# Changing a nanobody against a DUF4440 protein

The surface covered by this nanobody consisted mainly of two helical stretches and the loop between them, offering a mix of charged, polar and nonpolar side chains. It belonged to a DUF4440 domain-containing protein from Gammaproteobacteria.

Target sequence: MTDLLQHLRTLEAELHHPGVACSGERLAQLLHPQFHEVGRSGRRYDRDTVIAHLAQARGPTALAAQDYVLQALGPDCALLCYQSLHREGDGTQTALRASIWRRTPQGWQLFYHQGTAVPR

Starting nanobody: QVQLVESGGGLVQPGGRLRLSCAASGFTFPIIVAQWYRQSPGTERELVAAIYYSDDYTDYGDSVKGRFTISRDNAKTTVYLEMNSLKPEDTATYYCSAYDESGQYWGRGTQVTVSS

In silico complex, binder last:
């Protein structure tokens, strides 16, 4: 496992586990100023909406992540892909996830995230 | 098996200082974030401080900013809370917590009492 893969996997995981513990200041540092995402529903969310939602989360999410693959897209840009599993109701929902991370003077910041639901 | 063991609590006068330690062991995955929480009887547990292991970024609750400092050692086995300018309202049980990719773990807590 490359050093960059482990680093970006750890940063990605901060968004999965620390619910109320992940402050608005940490989220603002971790998310690129131009961050946006597309959720599993196909809805678009801007940075401020995502920060407000995550800062209000109560407790860790019921998300497990696996099968991480990293592709460097340049010296300051990387694509991190993985599979997530969520417990929702009586079943497990699987999504394929893609994150674009950019290296900035503030460190690596999440530039884009997309989740794609896998049909049951 | 994961263990978090707090130490360093005690009785101290207002204006005093204490240093809490949290010894961490048994983690299978790298620690993502370590935190100190506190709780007084009849209140909800509140976040005091957090340190993110990826870059040592720190964050603090508003009531302790400027007085408390969270840190960790280079061996990544101990997390500290330096508490300065202690006030009676800082009296609480202080808990160490840490996350790895599998979830959150808690220590048993250490008592801090600030009284004249």
């Amino acid at each position: 496992m490359t050093d960059l893969l482990q680093h970006l996997r750890t940063l990605e995981a901060e968004l999965h586990h620390p619910g109320v513990a992940c402050s608005g200041e940490r989220l603002a540092q971790l998310l690129h100023p131009q961050f946006h995402e597309v959720g599993r529903s196909g809805r678009r969310y801007d940075r401020d909406t995502v920060i407000a939602h995550l800062a209000q989360a109560r407790g860790p999410t019921a998300l497990a992540a696996q099968d991480y693959v990293l592709q460097a897209l340049g010296p300051d840009c990387a694509l991190l892909c993985y599979q997530s599993l969520h417990r929702e109701g009586d079943g497990t929902q699987t999504a394929l996830r893609a994150s674009i991370w950019r290296r900035t003077p503030q460190g690596w910041q999440l530039f884009y995230h997309q989740g794609t639901a896998v049909p049951r | 098996q994961v263990q978090l063991v707090e130490s360093g609590g005690g009785l101290v006068q207002p204006g005093g200082r204490l240093r809490l330690s949290c010894a961490a062991s048994g983690f299978t995955f790298p620690i993502i974030v370590a935190q100190w929480y506190r709780q007084s009887p009849g209140t909800e547990r509140e976040l005091v401080a957090a340190i993110y292991y990826s870059d040592d970024y720190t964050d603090y609750g508003d009531s302790v900013k400027g007085r408390f400092t969270i840190s960790r050692d280079n061996a990544k086995t101990t997390v500290y809370l330096e508490m300065n300018s202690l006030k009676p309202e800082d009296t609480a049980t202080y808990y160490c917590s840490a996350y790895d990719e599998s979830g959150q773990y808690w220590g048993r807590g250490t008592q801090v009492t600030v009284s004249s």

All structures and outcomes here were predicted by computation, and none was checked by experiment. Residues are numbered sequentially along each chain, not by an antibody scheme. Each trial changed the nanobody and was compared with the reference, the best design up to that point.

## Trial 1: S54R

Arginine replaced Ser54 in CDR2, which hydrogen-bonded to target Glu14 and Arg26. In terms of predicted binding, S54R was a large step backward. No reliable complex emerged, perhaps because a long, positive side chain fitted poorly beside target Arg26.

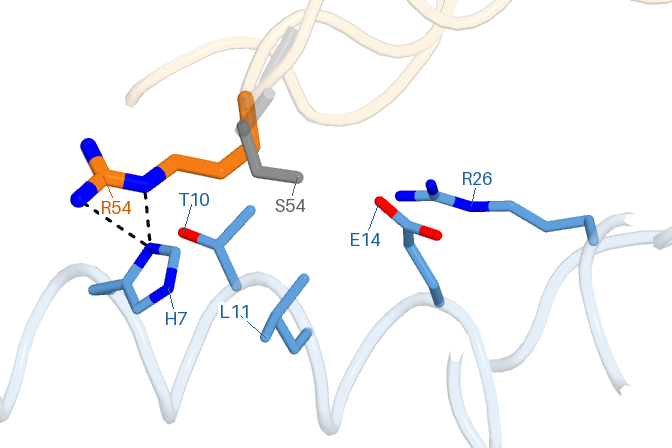
S54R near target Glu14 and Arg26, with the old side chain gray, the new one orange and target residues blue. Each close-up shows one of several predicted models, with close polar atoms joined by dashes; only those that persist from model to model count as bonds in the text.

## Trial 2: S54G/D55G

Glycines replaced Ser54 and its neighbor Asp55, which formed a salt bridge with target Arg26 and a hydrogen bond with Gln29. The pair was predicted to reduce affinity sharply, and the binder's placement became uncertain. Lost polar bonds or a looser loop could have been responsible.

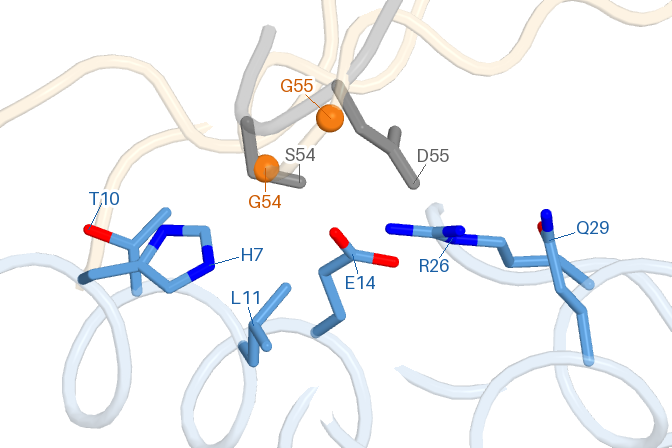
S54G/D55G near target Glu14, Arg26 and Gln29.

## Trial 3: D55T

Threonine replaced Asp55, the partner of target Arg26 and Gln29. The change seemed to hurt modelled binding badly, leaving no dependable pose. Threonine can hydrogen-bond but carries no charge, which suggested that the salt bridge mattered.

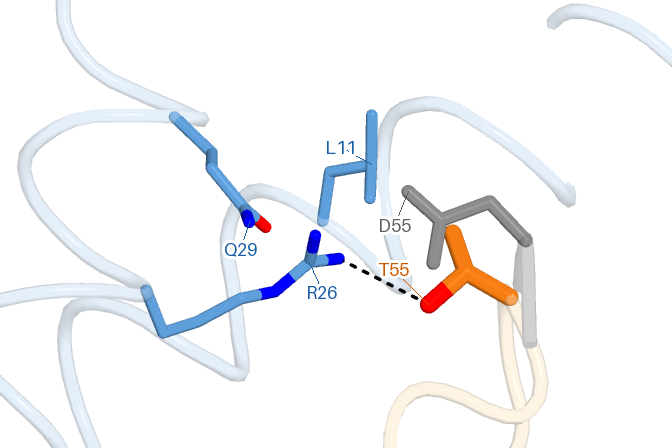
D55T near target Arg26 and Gln29.

## Trial 4: Y52G/S54A/Y99V

Glycine replaced Tyr52 in CDR2, which lay against target Glu14 and Arg26 and hydrogen-bonded to the Ala21 backbone. Ser54, bonded to Glu14 and Arg26, became alanine, and Tyr99 in CDR3, resting on target His17, became valine. Bearing these changes, the binder was predicted to bind much more strongly, and it became the reference.

Gly52 made no lasting contact, but Ala54 nestled against target Thr10 and Leu11, with its backbone hydrogen-bonded to His7. Val99 met target His17 and Val20, and binder Gln104 also reached Val20. Binder Asp59 lost a hydrogen bond to target Ser23, while Asp55 came near the like-charged target Glu14. The new nonpolar contacts may have outweighed these costs, though no single change could be credited.

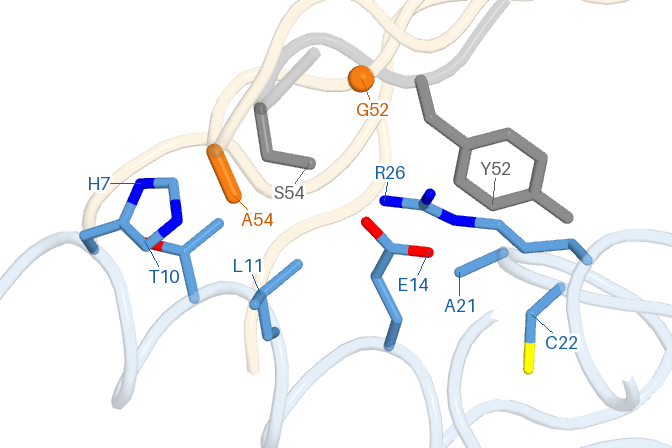
S54A and Y52G near target His7, Thr10, Leu11, Glu14 and Arg26.

## Trial 5: I32W/D55Y

Tryptophan replaced Ile32 in CDR1, which sat against target Ala13 and Glu14, and tyrosine replaced Asp55, still paired with Arg26. For predicted binding, this was a major setback from the reference. The complex could not be modelled with confidence, possibly because of the added bulk, the missing charge or both.

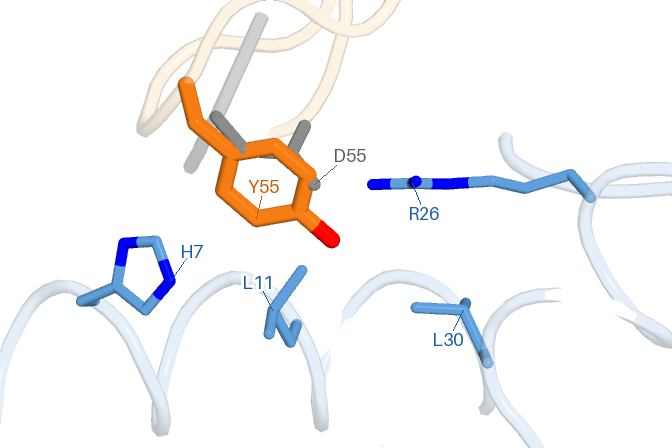
D55Y laid onto the earlier design's pose, near target Leu11 and Arg26.

## Trial 6: A54G/D55G/Y57F

Glycines replaced Ala54, which touched target His7, Thr10 and Leu11, and Asp55, which paired with Arg26. Tyr57, also against target Arg26, became phenylalanine. The computed effect was strongly affinity-reducing, with no trustworthy pose. The two glycines offered a plausible explanation, so the tyrosine hydroxyl could not be judged.

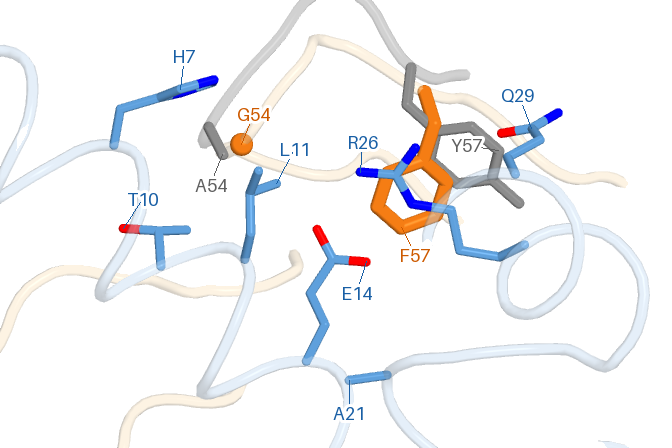
A54G and Y57F near target Thr10, Leu11, Arg26 and Gln29.

## Trial 7: I31S/G52Y

Serine replaced Ile31 in CDR1, which only grazed target Thr10, and tyrosine returned in place of Gly52, which had no steady partner. The changes seemed to help predicted binding, and both entered the reference.

Ser31 remained peripheral, while Tyr52 covered target Glu14, Ala21 and Arg26 and hydrogen-bonded to the Cys22 backbone. Binder Phe29 gained contact with target Gln6 and Arg9, and binder Pro30 with Thr10, although binder Val33 eased away from Ala21. The ring probably filled space that glycine had left empty, but serine may also have helped CDR1 settle.

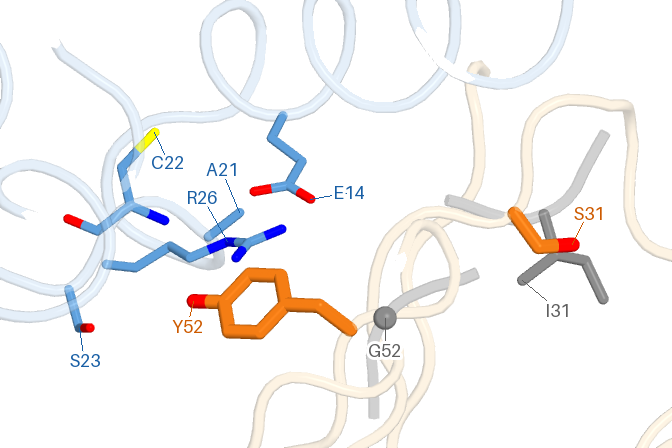
G52Y and I31S, with target Glu14, Ala21, Cys22 and Arg26.

## Trial 8: A54G

Glycine alone replaced Ala54, whose methyl group lay by target Thr10 and Leu11. With this substitution, the binder was expected to bind far less strongly, and no convincing complex was found. The methyl group probably supplied a close nonpolar fit, restrained the loop, or did both.

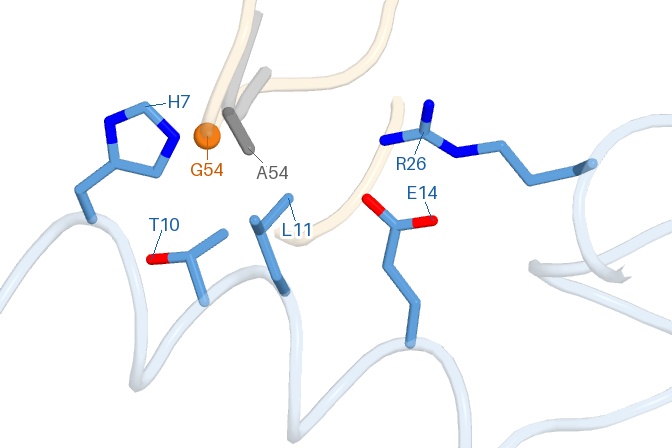
A54G near target His7, Thr10 and Leu11.

## Trial 9: V33G/D55S/D59S

Glycine replaced Val33, which brushed target Val20 and Ala21. Serines replaced Asp55, paired with target Arg26, and Asp59, which was again bonded to Ser23 and lay near the like-charged Glu25. Modelled binding fell far behind the reference, and the pose was unresolved. Any relief of repulsion at position 59 was apparently outweighed, plausibly by losing the salt bridge.

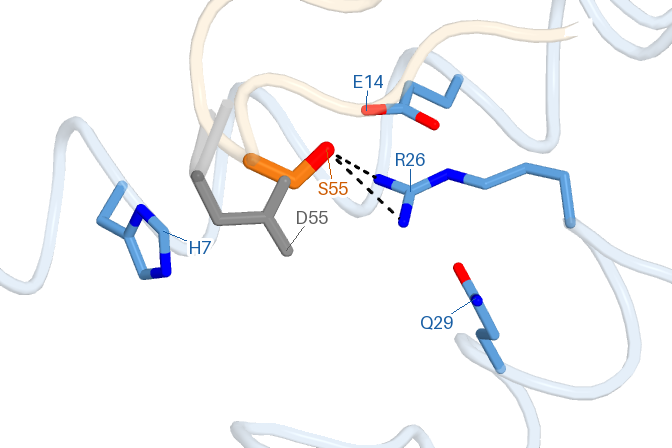
D55S near target Glu14, Arg26 and Gln29.

## Trial 10: Q35Y/Y52I/Y57S

Tyrosine replaced Gln35, which hydrogen-bonded to the target Val20 backbone. Isoleucine and serine replaced Tyr52 and Tyr57, both of which leaned on target Arg26. The set was predicted to weaken affinity greatly and gave no credible binding arrangement. Removing two rings from the arginine may have been costly, as may the extra bulk at position 35.

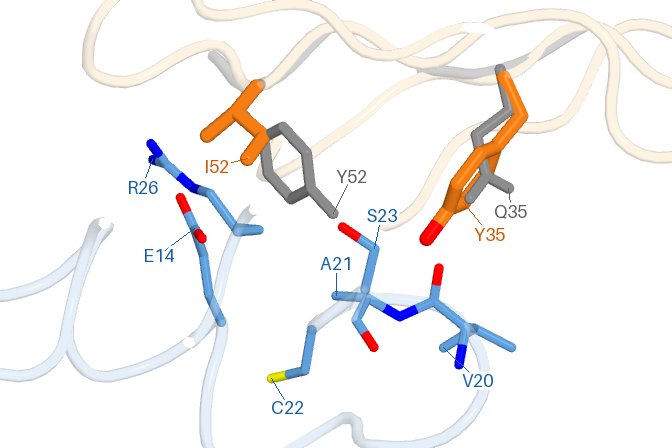
Y52I and Q35Y laid onto the earlier design's pose, near target Val20, Cys22 and Arg26.

## Trial 11: P30V/I32L/A54P

Valine replaced Pro30, which touched target Thr10, and leucine replaced Ile32, which touched Ala13, Glu14 and His17. Proline replaced Ala54 beside target His7, Thr10 and Leu11. These changes appeared to harm predicted binding severely.

Leu32 added target Thr10 to its contacts, and other small gains appeared around Ala21. However, Val30 only skimmed the surface, and binder Phe29 lost target Gln6 and Arg9. Pro54 kept its neighbors but lost the hydrogen bond to target His7, perhaps because proline has no backbone NH. The blame could not be divided among the three.

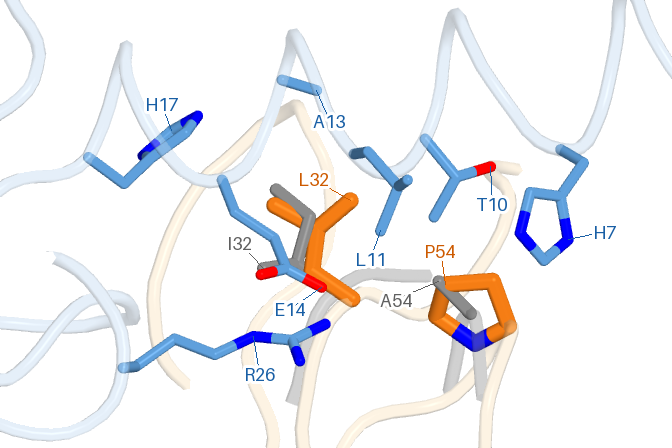
I32L and A54P near target His7, Thr10, Leu11, Ala13 and Glu14.

## Trial 12: Y52W/D55G

Tryptophan replaced Tyr52, which spanned target Glu14, Ala21 and Arg26 and bonded to Cys22, while glycine replaced Asp55, the partner of Arg26. Carrying both, the binder was predicted to hold the target much more weakly, with no well-defined pose. Losing the aspartate could have sufficed, so the tolerance for tryptophan remained unknown.

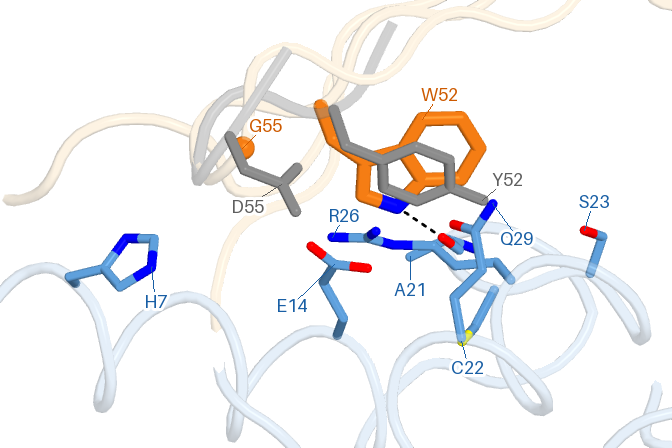
Y52W/D55G near target Glu14, Cys22 and Arg26.

## Trial 13: V33I/D55G/V99L

Isoleucine replaced Val33, at the edge of target Val20 and Ala21, and glycine replaced Asp55, paired with Arg26. Leucine replaced Val99, which touched target His17 and Val20. In predicted binding, this was a long step down from the reference.

Ile33 and Leu99 kept their predecessors' contacts, but Gly55 merely brushed target His7. The salt bridge disappeared, along with contacts from binder Pro30 to Thr10, Ile32 to His17 and Ala54 to His7. This suggested that Asp55 had helped seat the surrounding interface.

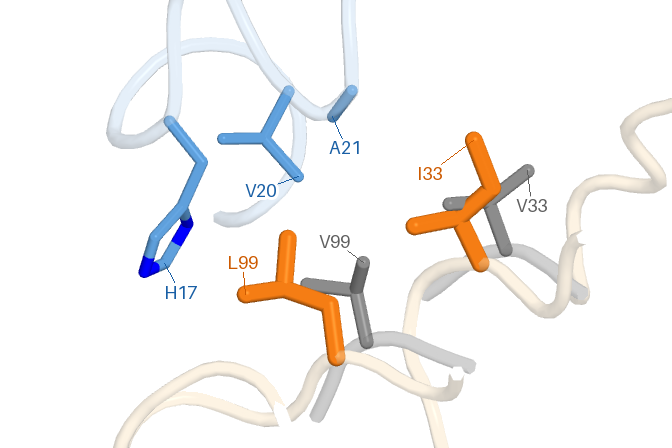
V99L and V33I near target His17, Val20 and Ala21.

## Trial 14: V99I

Isoleucine replaced Val99 against target His17 and Val20. The change was computed to reduce affinity. Ile99 and binder Val33 both gained contact with target Ala21, and binder Tyr52 bonded to its backbone, while binder Ile32 lost His17. The contacts did not readily explain the decline.

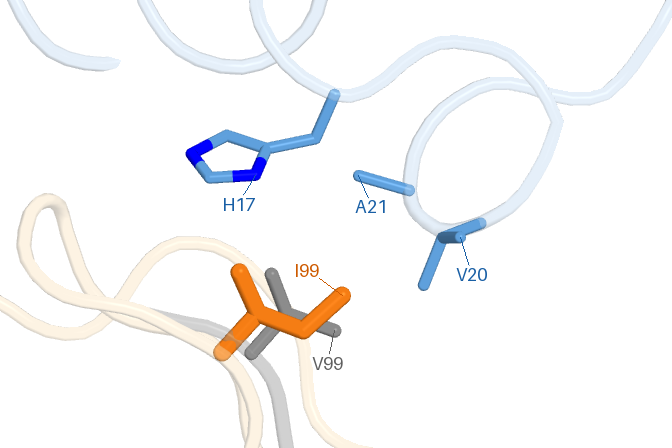
V99I near target His17, Val20 and Ala21.

## Trial 15: V99L

Leucine replaced Val99 beside target His17 and Val20, this time as the only change. It seemed to help modelled binding and joined the reference.

Leu99 kept the same partners, and binder Ile32 again lost target His17, so the contacts left the gain unexplained. Leucine branches farther from the backbone than valine or isoleucine and may have fitted more comfortably. The result also pointed to V33I, D55G or both as the problem in trial 13.

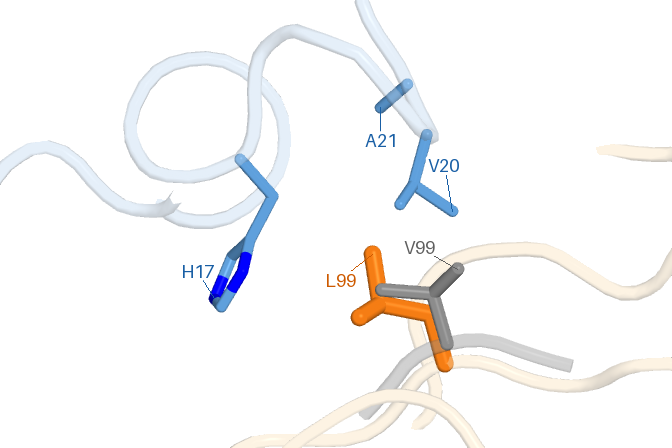
V99L near target His17, Val20 and Ala21.

## Trial 16: A54S

The original serine replaced Ala54, which touched target Thr10 and Leu11 and bonded to His7. Bearing A54S, the binder was predicted to bind far less strongly. Ser54 kept target Leu11 and hydrogen-bonded to Arg26, but gave up Thr10 and the bond to His7. Its hydroxyl probably favored a position that suited this patch less well.

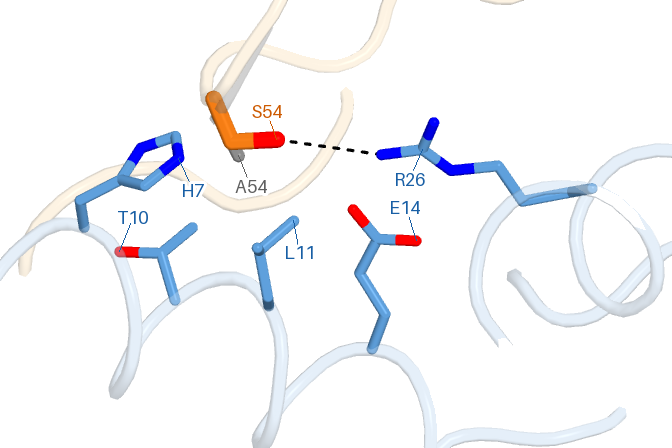
A54S near target His7, Thr10, Leu11 and Arg26.

## The resulting design

The best design came from trial 15 and differed from the start by I31S/S54A/Y99L. It had a confidently modelled interface and much stronger predicted binding than the starting nanobody.

Final nanobody: QVQLVESGGGLVQPGGRLRLSCAASGFTFPSIVAQWYRQSPGTERELVAAIYYADDYTDYGDSVKGRFTISRDNAKTTVYLEMNSLKPEDTATYYCSALDESGQYWGRGTQVTVSS

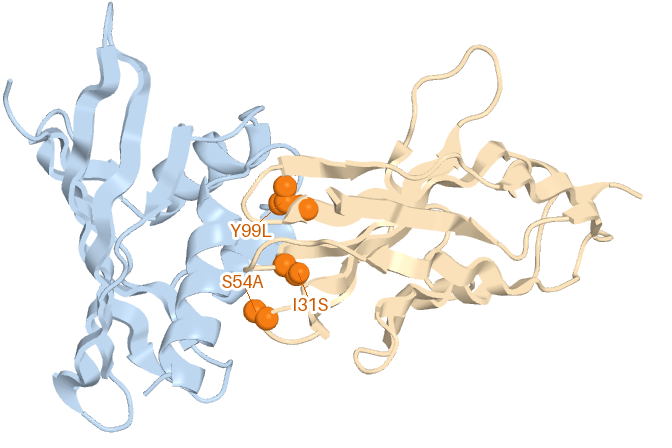
The whole final complex, with the target pale blue, the binder pale orange and side chains that differ from the start as orange spheres.

## What this target wants from a binder

The predictions favored a CDR2 built around target Arg26, with negatively charged Asp55 forming a salt bridge and Tyr52 and Tyr57 alongside, although neither ring was tested alone. Position 54 needed a small nonpolar side chain: alanine fitted against target Thr10 and Leu11 while its backbone bonded to His7. At position 99, facing target His17 and Val20, leucine was preferred to valine, and valine to isoleucine.

Binder Phe29, Pro30 and Ile32 supplied nonpolar contact along the target helix from Gln6 to Glu14. Binder Gln35 and Asp59 added hydrogen bonds to the target loop, and Gln104 touched Val20, but their individual contributions remained uncertain.

The models argued against removing the charge at position 55, which fared much worse every time, and against glycine, serine or arginine at position 54, with proline also suspect. They also gave no reason to add contacts for their own sake, since isoleucine at position 99 touched more of the target than leucine yet was predicted to bind less well.